# A Minibinder for a Giardia Cyclin

The target is a cyclin from the intestinal parasite *Giardia intestinalis*.

Target sequence, possibly a single domain: MPLARNQRPDPPDERPIYIFYVPEEEFQESIVMYLKELSHARYMPTGIHALLSELDLSSDAHLDVFIYTCSILKRISRKNPSLLNIETILDYFAACFIISYSMLSDLTPPLHEWADALGKPYSERRLLQLQRKALLLLRWEIFISRRQYDWMCREIQRTHAELGYKPPTRSKQFDYRDYRRGFR

Starting 91-residue minibinder: MLSREDKEFLREFEEQIERAVDAFERGGDPDDDFFFFLYRRFRNRGFLNPDEQREFYNFGKFFDRKNREEKLKFLDFIIKLYFKLLKKFRR

Folding the sequences together gives this model.
Amino acid sequence: MPLARNQRPDPPDERPIYIFYVPEEEFQESIVMYLKELSHARYMPTGIHALLSELDLSSDAHLDVFIYTCSILKRISRKNPSLLNIETILDYFAACFIISYSMLSDLTPPLHEWADALGKPYSERRLLQLQRKALLLLRWEIFISRRQYDWMCREIQRTHAELGYKPPTRSKQFDYRDYRRGFR
Amino acid sequence: MLSREDKEFLREFEEQIERAVDAFERGGDPDDDFFFFLYRRFRNRGFLNPDEQREFYNFGKFFDRKNREEKLKFLDFIIKLYFKLLKKFRR
């Protein structure tokens, strides 16, 4: 059998994207599972759920920002394989979330508002420092293509399934309009 | 697609932000040339609406008299302005 089956590309992954219709707790745990994989950690640091809950509240539950954040964290990890670990993952998630929010929202809250919401250890100065470092690691390449975004949606669905959660019913999948929003 | 001119401007903007934040983090300050360099480029390229131009100018022209907290807020504003422009160019 020749290795080159070049006349037809592999079919695109067309599995439905449903992750935006799962309960909030299931979504958050799916994100945590992915972050464990990304940081090569057996455990997540104490405070991960508090961070995710505070970011969810501060972003008015824009779940696309969480997906985008995981996408740029994956890009950082690919470029710097050992950078994301149990000691750094929370800091870089916070910084990349703020970047992602700025990319996806018309609102751009100042860092002092993020610092107020997140509390210690995230001062305004610390967040500026982390944001600068994340941008440098990304070489300022902060656009996520539609294909990359959809791929991450399916990665979070994989972790959702591995945690034993069930996909939502079909009617819920049609009620959430923002999950299909493309990024530019 | 970004034009060559737009890519060149964004790269220059990125470099200026990096230098300014790096200097600030080491206990130094960006000098007045940082502000005037960016302001001239934005004005000449027409990237800012009138309110944004006023905000940029008012933050920047008294930069040397700002305390470190105020300078931090200006750097934050500049980075957010970069994100806004990047989104405009990618429409």
């Amino acid at each position: 059998m020749p290795l080159a089956r070049n006349q037809r590309p592999d079919p695109p992954d067309e599995r439905p994207i449903y992750i935006f219709y799962v309960p909030e707790e299931e979504f958050q745990e799916s994100i945590v599972m992915y972050l464990k994989e990304l940081s090569h950690a057996r455990y997540m640091p104490t405070g991960i759920h508090a961070l995710l809950s505070e970011l969810d509240l501060s972003s008015d539950a824009h779940l696309d920002v969480f997906i985008y954040t995981c996408s740029i964290l994956k890009r950082i990890s690919r470029k710097n394989p050992s950078l994301l670990n149990i000691e750094t993952i929370l800091d870089y998630f916070a910084a990349c979330f703020i970047i992602s929010y700025s990319m996806l929202s018309d609102l751009t809250p100042p860092l002092h508002e993020w610092a107020d919401a997140l509390g210690k250890p995230y001062s305004e100065r610390r967040l500026l420092q982390l944001q600068r470092k994340a941008l440098l690691l990304l070489r300022w390449e902060i656009f996520i293509s539609r294909r990359q975004y959809d791929w991450m949606c399916r990665e979070i669905q994989r972790t959702h399934a591995e945690l034993g959660y069930k996909p939502p019913t079909r009617s819920k999948q049609f009620d959430y309009r923002d999950y299909r929003r493309g990024f530019r | 697609m970004l034009s060559r001119e737009d890519k060149e401007f964004l790269r220059e903007f990125e470099e200026q932000i990096e230098r300014a934040v790096d200097a600030f983090e080491r206990g130094g300050d960006p000098d007045d040339d940082f502000f005037f360099f960016l302001y001239r480029r934005f004005r000449n390229r027409g990237f800012l609406n009138p309110d944004e131009q006023r905000e940029f100018y008012n933050f920047g022209k008294f930069f040397d008299r700002k305390n470190r907290e105020e300078k931090l807020k200006f750097l934050d504003f500049i980075i957010k302005l970069y994100f806004k422009l990047l989104k405009k160019f990618r429409r």

The site on the target combines hydrophobic residues, including Ile99, Met103, Leu128, Leu135, Trp140 and Phe143, with a loop around Pro110 and a helix bearing Glu124, Arg125 and Arg132. The binder meets it with helices 1 and 4. Below, residues numbered up to 91 are the binder's, and higher numbers are the target's. All structures and binding effects here are computed, not measured.

## Step 1: F24K/E25I/D76Q

With F24K/E25I/D76Q, predicted association with the target deteriorates sharply. In the starting design, Phe24 rests on Leu128, Glu25 forms a salt bridge with Arg132, and Asp76 hydrogen-bonds to the Leu111 backbone. The variant cannot be placed reliably on the target, and no single mutation can be blamed.

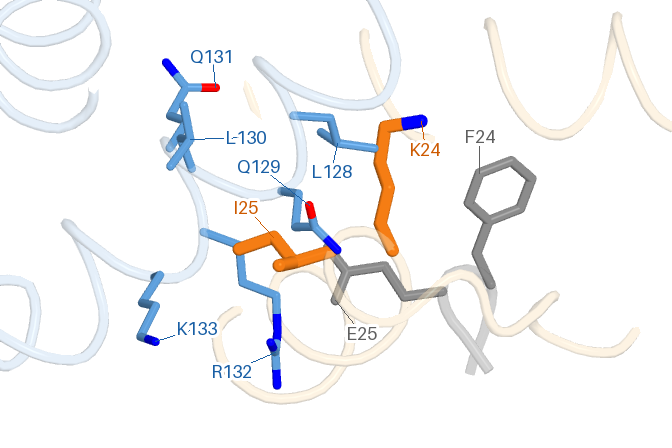
E25I and F24K, overlaid on the earlier pose near Leu128, Gln129 and Arg132, with old side chains gray, new ones orange and target residues blue. These views use one predicted model apiece and draw its polar contacts as dashes; only those that persist from model to model count as bonds in the text.

## Step 2: K80R

Judged against the starting design, the K80R variant's modelled hold is firmer, and the mutation is kept. Arg80 lies against the target's Thr108 and Pro110 as lysine did, but lacks its hydrogen bond to the Pro109 backbone. The broad, flat guanidinium group may fit this proline-containing loop better.

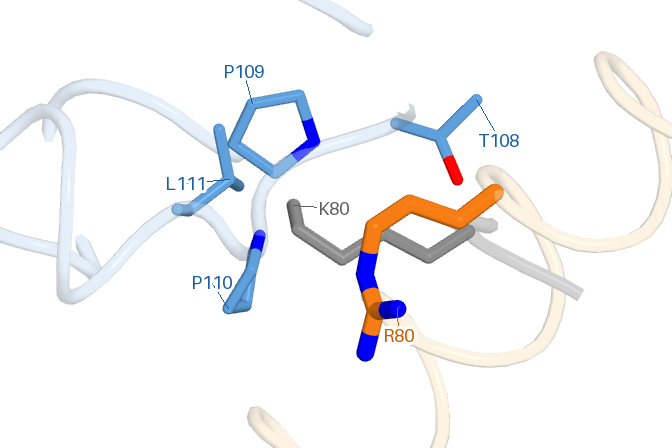
K80R beside the target's Thr108, Pro109, Pro110 and Leu111.

## Step 3: E14Q/F83W/L86V

Under E14Q/F83W/L86V, predicted affinity goes down steeply. Trp83 keeps the phenylalanine's partners and adds Met103 and Thr108, while the shorter Val86 loses Ile142. Gln14 still touches Trp140, and Glu18 trades its Arg132 salt bridge for contact with Trp140. An oversized ring or thinner packing may spoil the hydrophobic fit, but the effects are not separated.

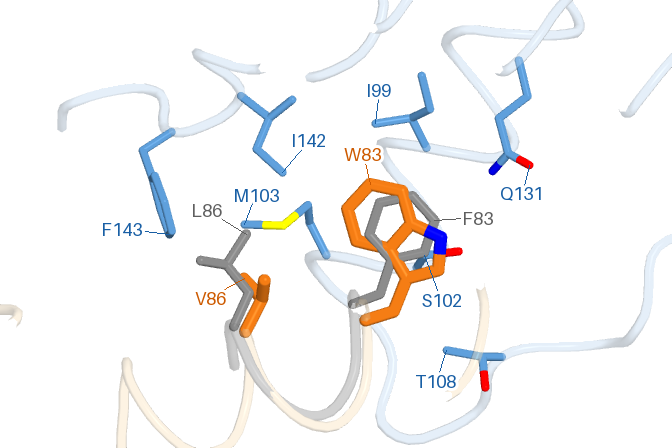
F83W and L86V among the target's Ile99, Met103, Thr108, Ile142 and Phe143.

## Step 4: E18S/D22A

E18S/D22A is predicted to make the design bind better, and both mutations are carried forward. Glu18 and Asp22 give up salt bridges to the target's Arg132. Ser18 makes a backbone hydrogen bond to it instead, and Ala22 only grazes it. Exposed salt bridges often barely repay the cost of shedding water, so with Glu25 also serving this arginine, the extra acids may have been a burden.

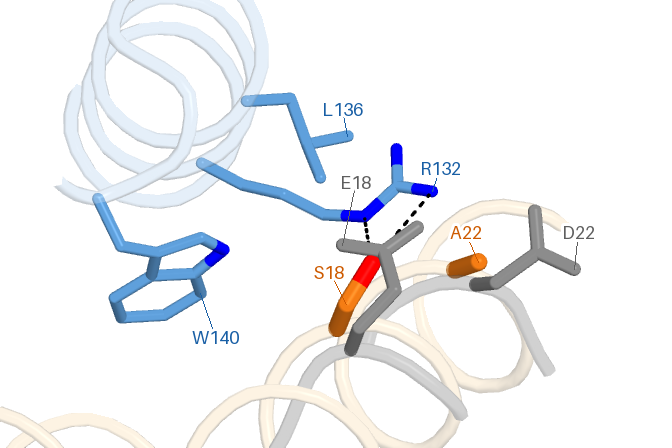
E18S and D22A near the target's Arg132, Leu136 and Trp140.

## Step 5: V21I

The expected effect of V21I is that binding gets neither stronger nor weaker, so valine stays. Either side chain contacts the target's Leu128 and Arg132. Nearby, Ile79 gains Gln131 and Leu135 while Phe24 leaves Leu128, shifts that may cancel.

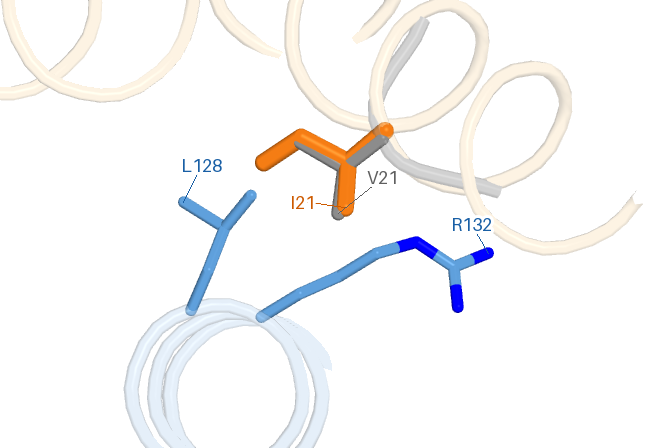
V21I against the target's Leu128 and Arg132.

## Step 6: V21I/A22E/E25A

For the V21I/A22E/E25A variant, computed binding deteriorates. The salt bridge to Arg132 moves from position 25 to 22, Ala25 finds no lasting partner, and Ile21 does not reach Leu128. The result fits the idea that an acid at 22 is unhelpful, although lost packing could also explain it.

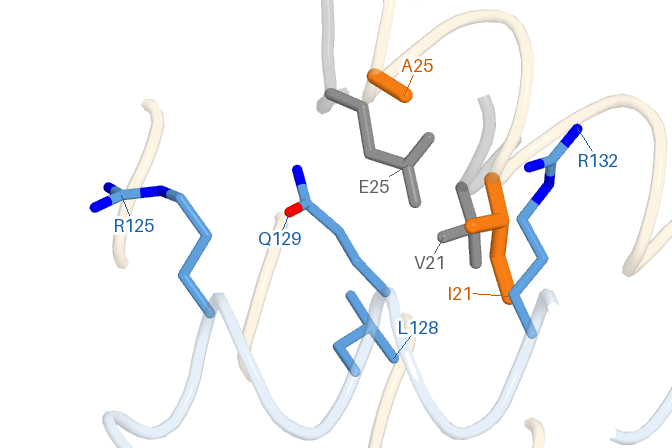
V21I and E25A with the target's Arg125, Leu128, Gln129 and Arg132.

## Step 7: R90K

With R90K, modelled association seems to hold, and arginine stays. Both residues lean on the target's Phe143, suggesting that this contact does not need a guanidinium group.

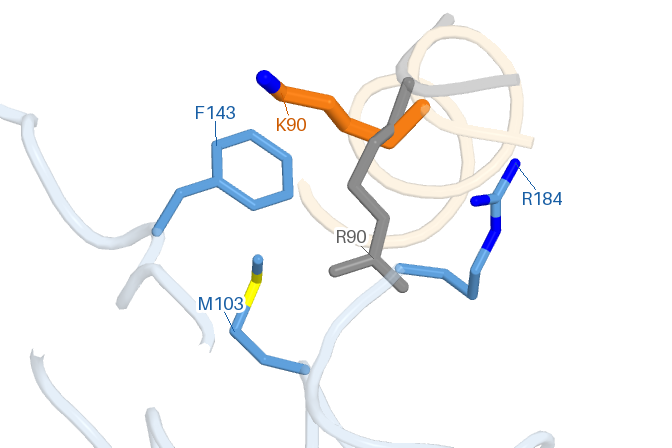
R90K near the target's Met103, Phe143 and Arg184.

## Step 8: E25L/D76L

Against the best design so far, the E25L/D76L variant's predicted hold is far looser. No dependable binding arrangement emerges. Leucine side chains can reproduce neither Glu25's salt bridge to Arg132 nor Asp76's hydrogen bond to the Leu111 backbone. Step 1 also altered both positions, so at least one probably matters greatly.

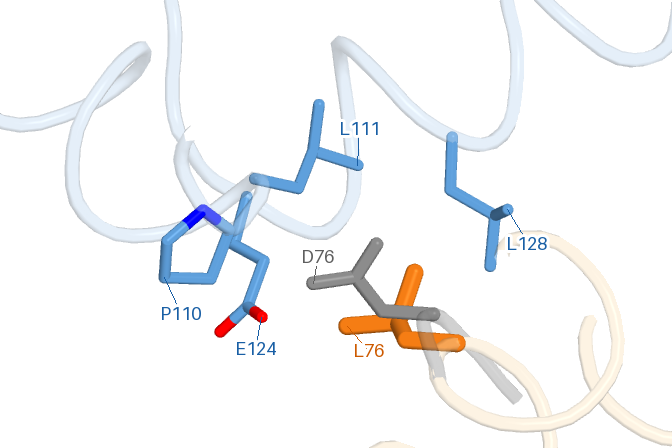
D76L beside the target's Pro110, Leu111, Glu124 and Leu128.

## Step 9: E14Q/S18E

Under E14Q/S18E, computed affinity goes down. Gln14 preserves the contact with Trp140, while Glu18 regains its Arg132 salt bridge and Leu136 contact in place of serine's backbone hydrogen bond. Together with step 4, this suggests that position 18 prefers a small, neutral residue, though E14Q may contribute.

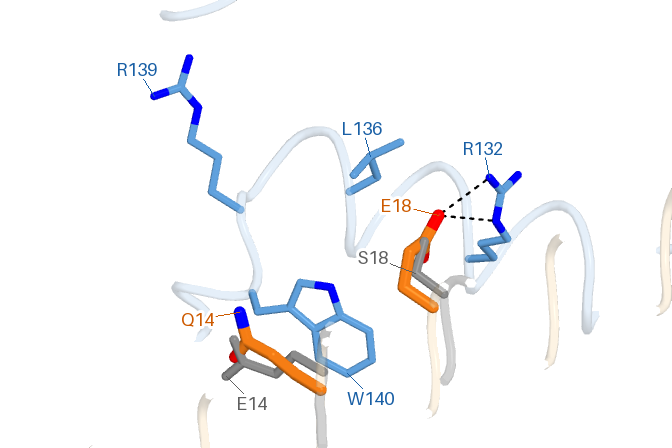
S18E and E14Q near the target's Arg132, Leu136, Arg139 and Trp140.

## Step 10: L72A/R90Y

L72A/R90Y is expected to make the design bind no differently, and is not retained. Ala72 keeps Glu124 but loses Arg125, which Phe24 now touches, and Tyr90 stays on Phe143. Ser18's backbone hydrogen bond also disappears, hinting that this bond was not the main benefit of step 4.

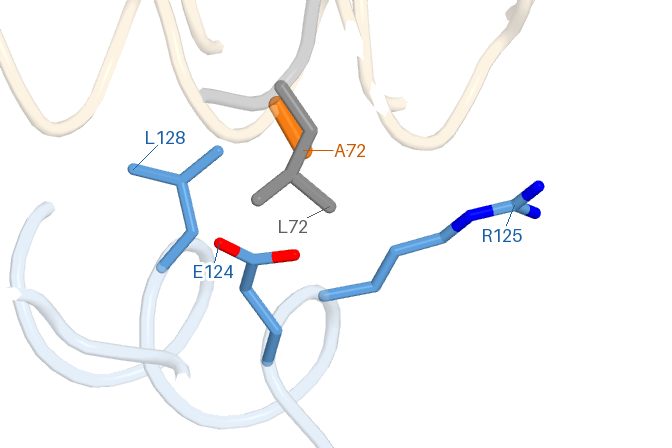
L72A facing the target's Glu124, Arg125 and Leu128.

## Step 11: E25K

The predicted effect of E25K is that binding gets weaker. Lys25 still touches the target's Gln129 but cannot pair with Arg132. Reversing the charge both removes an attraction and puts a cation near target arginines, and either could account for the decline.

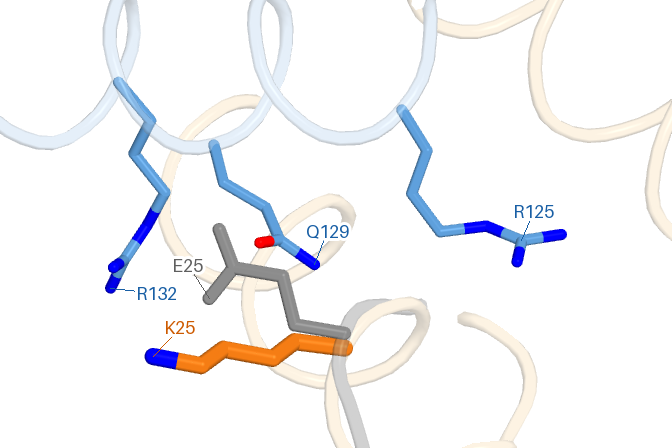
E25K among the target's Arg125, Gln129 and Arg132.

## Step 12: V21I/Y39H/I79L

For the V21I/Y39H/I79L variant, modelled binding improves, making it the best design so far. Whereas Ile79 only brushed Leu128 and Gln131, Leu79 settles against Gln131, Leu135 and Trp140. Ile21 keeps valine's partners, and position 39 has no stable target contact before or after. Leucine branches farther from the backbone and may reach this largely hydrophobic surface better. Since V21I alone was neutral, I79L is a plausible contributor, but it is never tested separately.

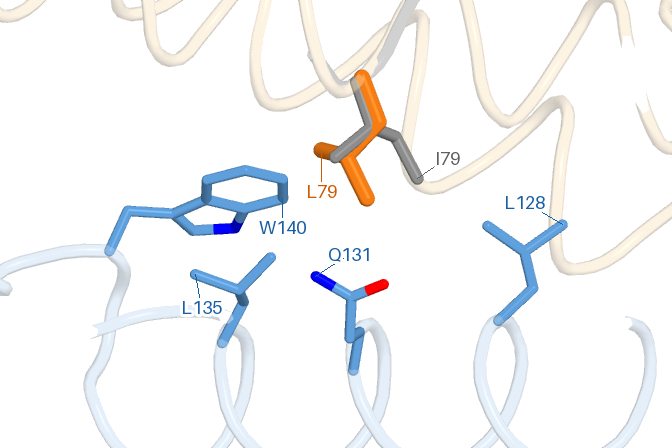
I79L with the target's Leu128, Gln131, Leu135 and Trp140.

## Step 13: E25G/N67S/R68E

With E25G/N67S/R68E, predicted association holds, and the mutations are set aside. Gly25 loses the Arg132 salt bridge, while Glu68 forms one with Arg125 and Ile21 gains a backbone hydrogen bond to Gln129. These gains may offset the loss. Ser67 stays off the interface.

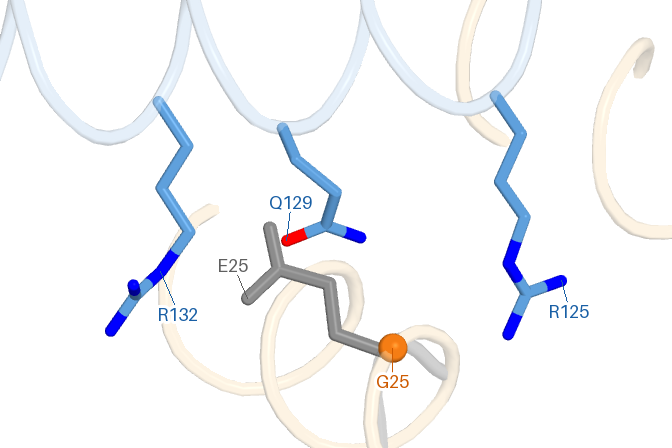
E25G near the target's Arg125, Gln129 and Arg132.

## Step 14: F37E/K71Q

Judged against the best design so far, the F37E/K71Q variant's computed hold is looser. Neither position steadily touches the target, so the contacts do not explain this. Replacing an aromatic ring with a charge might disturb the binder's own fold.

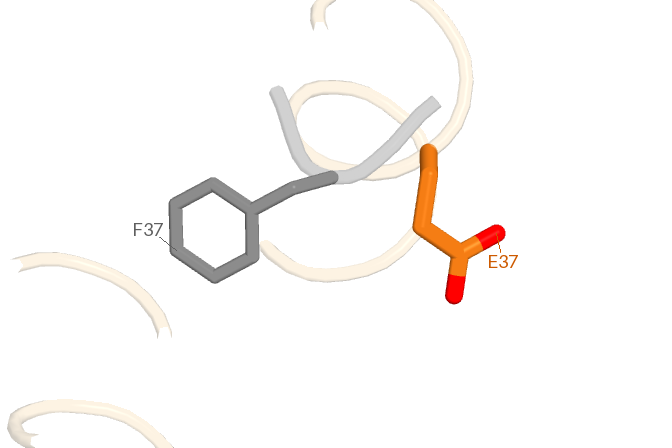
F37E, with no target residue close enough to draw.

## Step 15: E14Q/F35M

Under E14Q/F35M, predicted affinity holds steady, and neither mutation is kept. Gln14 lies against Trp140 as glutamate did, and position 35 makes no persistent target contact. The charge at 14 appears dispensable, which points toward the other mutations in steps 3 and 9.

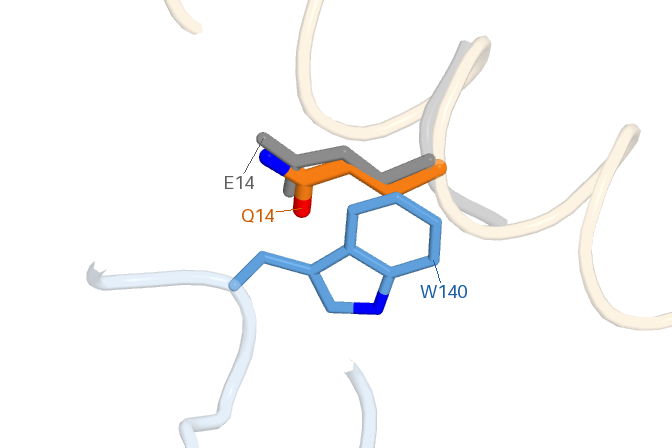
E14Q against the target's Trp140.

## Step 16: L2F/E25G/F62S

L2F/E25G/F62S is predicted to leave the design binding much as before, and is not adopted. Phe2 only skims the target's Phe143, and Ser62 has no regular partner. Gly25 retains the backbone hydrogen bond to Arg125, and Ile21 again gains one to Gln129. Losing the salt bridge thus seems tolerable even without Glu68.

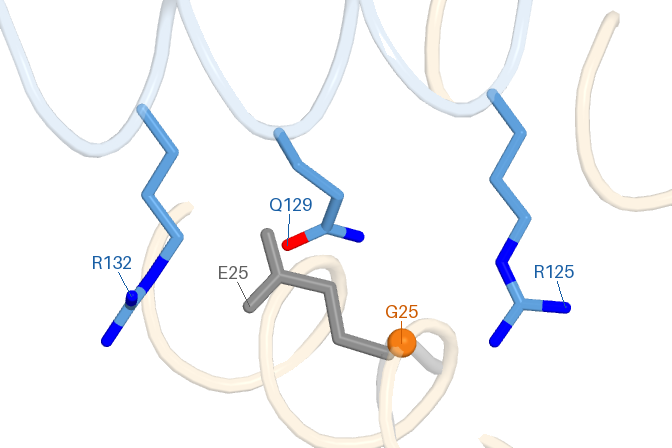
E25G beside the target's Arg125, Gln129 and Arg132.

## Step 17: E25G/R90A

The expected effect of E25G/R90A is binding that is neither stronger nor weaker, so the best design so far stands. Even alanine at 90 touches Phe143, and the backbone bonds around Gly25 recur. Although the background has changed, this tolerance suggests that Lys25 suffered from repulsion, and makes the loss of Asp76 the stronger suspect in steps 1 and 8.

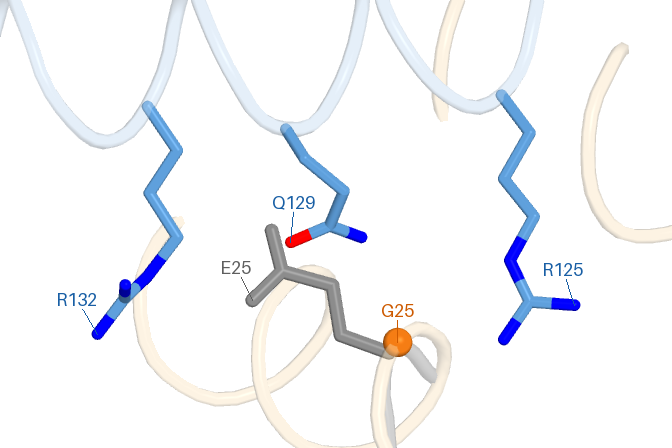
E25G with the target's Arg125, Gln129 and Arg132.

## What the target asks of a binder

The best design overall comes from step 12 and carries E18S/D22A/V21I/Y39H/I79L/K80R. It is predicted to bind far better than the starting design, with a confidently modelled interface.

Final sequence: MLSREDKEFLREFEEQISRAIAAFERGGDPDDDFFFFLHRRFRNRGFLNPDEQREFYNFGKFFDRKNREEKLKFLDFILRLYFKLLKKFRR

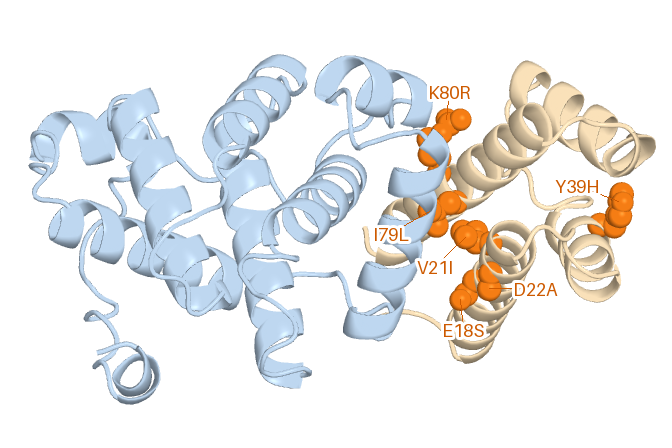
The final complex, with the target pale blue, the binder pale orange and side chains that differ from the start as orange spheres.

The predictions favor a hydrophobic face on binder helix 4: Leu79 against the target's Leu135 and Trp140, Phe83 against Ile99, Leu135 and Ile142, and Leu86 against Met103, Ile142 and Phe143. Ile17 and Tyr82 also cover Trp140, and Lys87 bonds to the backbone of Ser102 and Ser105, though these binder positions were never varied. Along the target's Thr108 to Leu111 stretch, the favored residues are arginine at 80 and, probably, a hydrogen-bond acceptor such as aspartate at 76.

On helix 1, the predictions favor small, neutral residues at 18 and 22, valine or isoleucine at 21, and glutamate or glycine at 25. Position 14 appears to accept glutamine, and position 90 tolerates very different side chains.

They disfavor crowding acids around Arg132 and placing lysine at 25. Combined mutations also warn against replacing Asp76 alongside a bulky hydrophobic residue at 25, pairing tryptophan at 83 with valine at 86, and assuming that positions off the interface, such as 37 and 71, are free to change.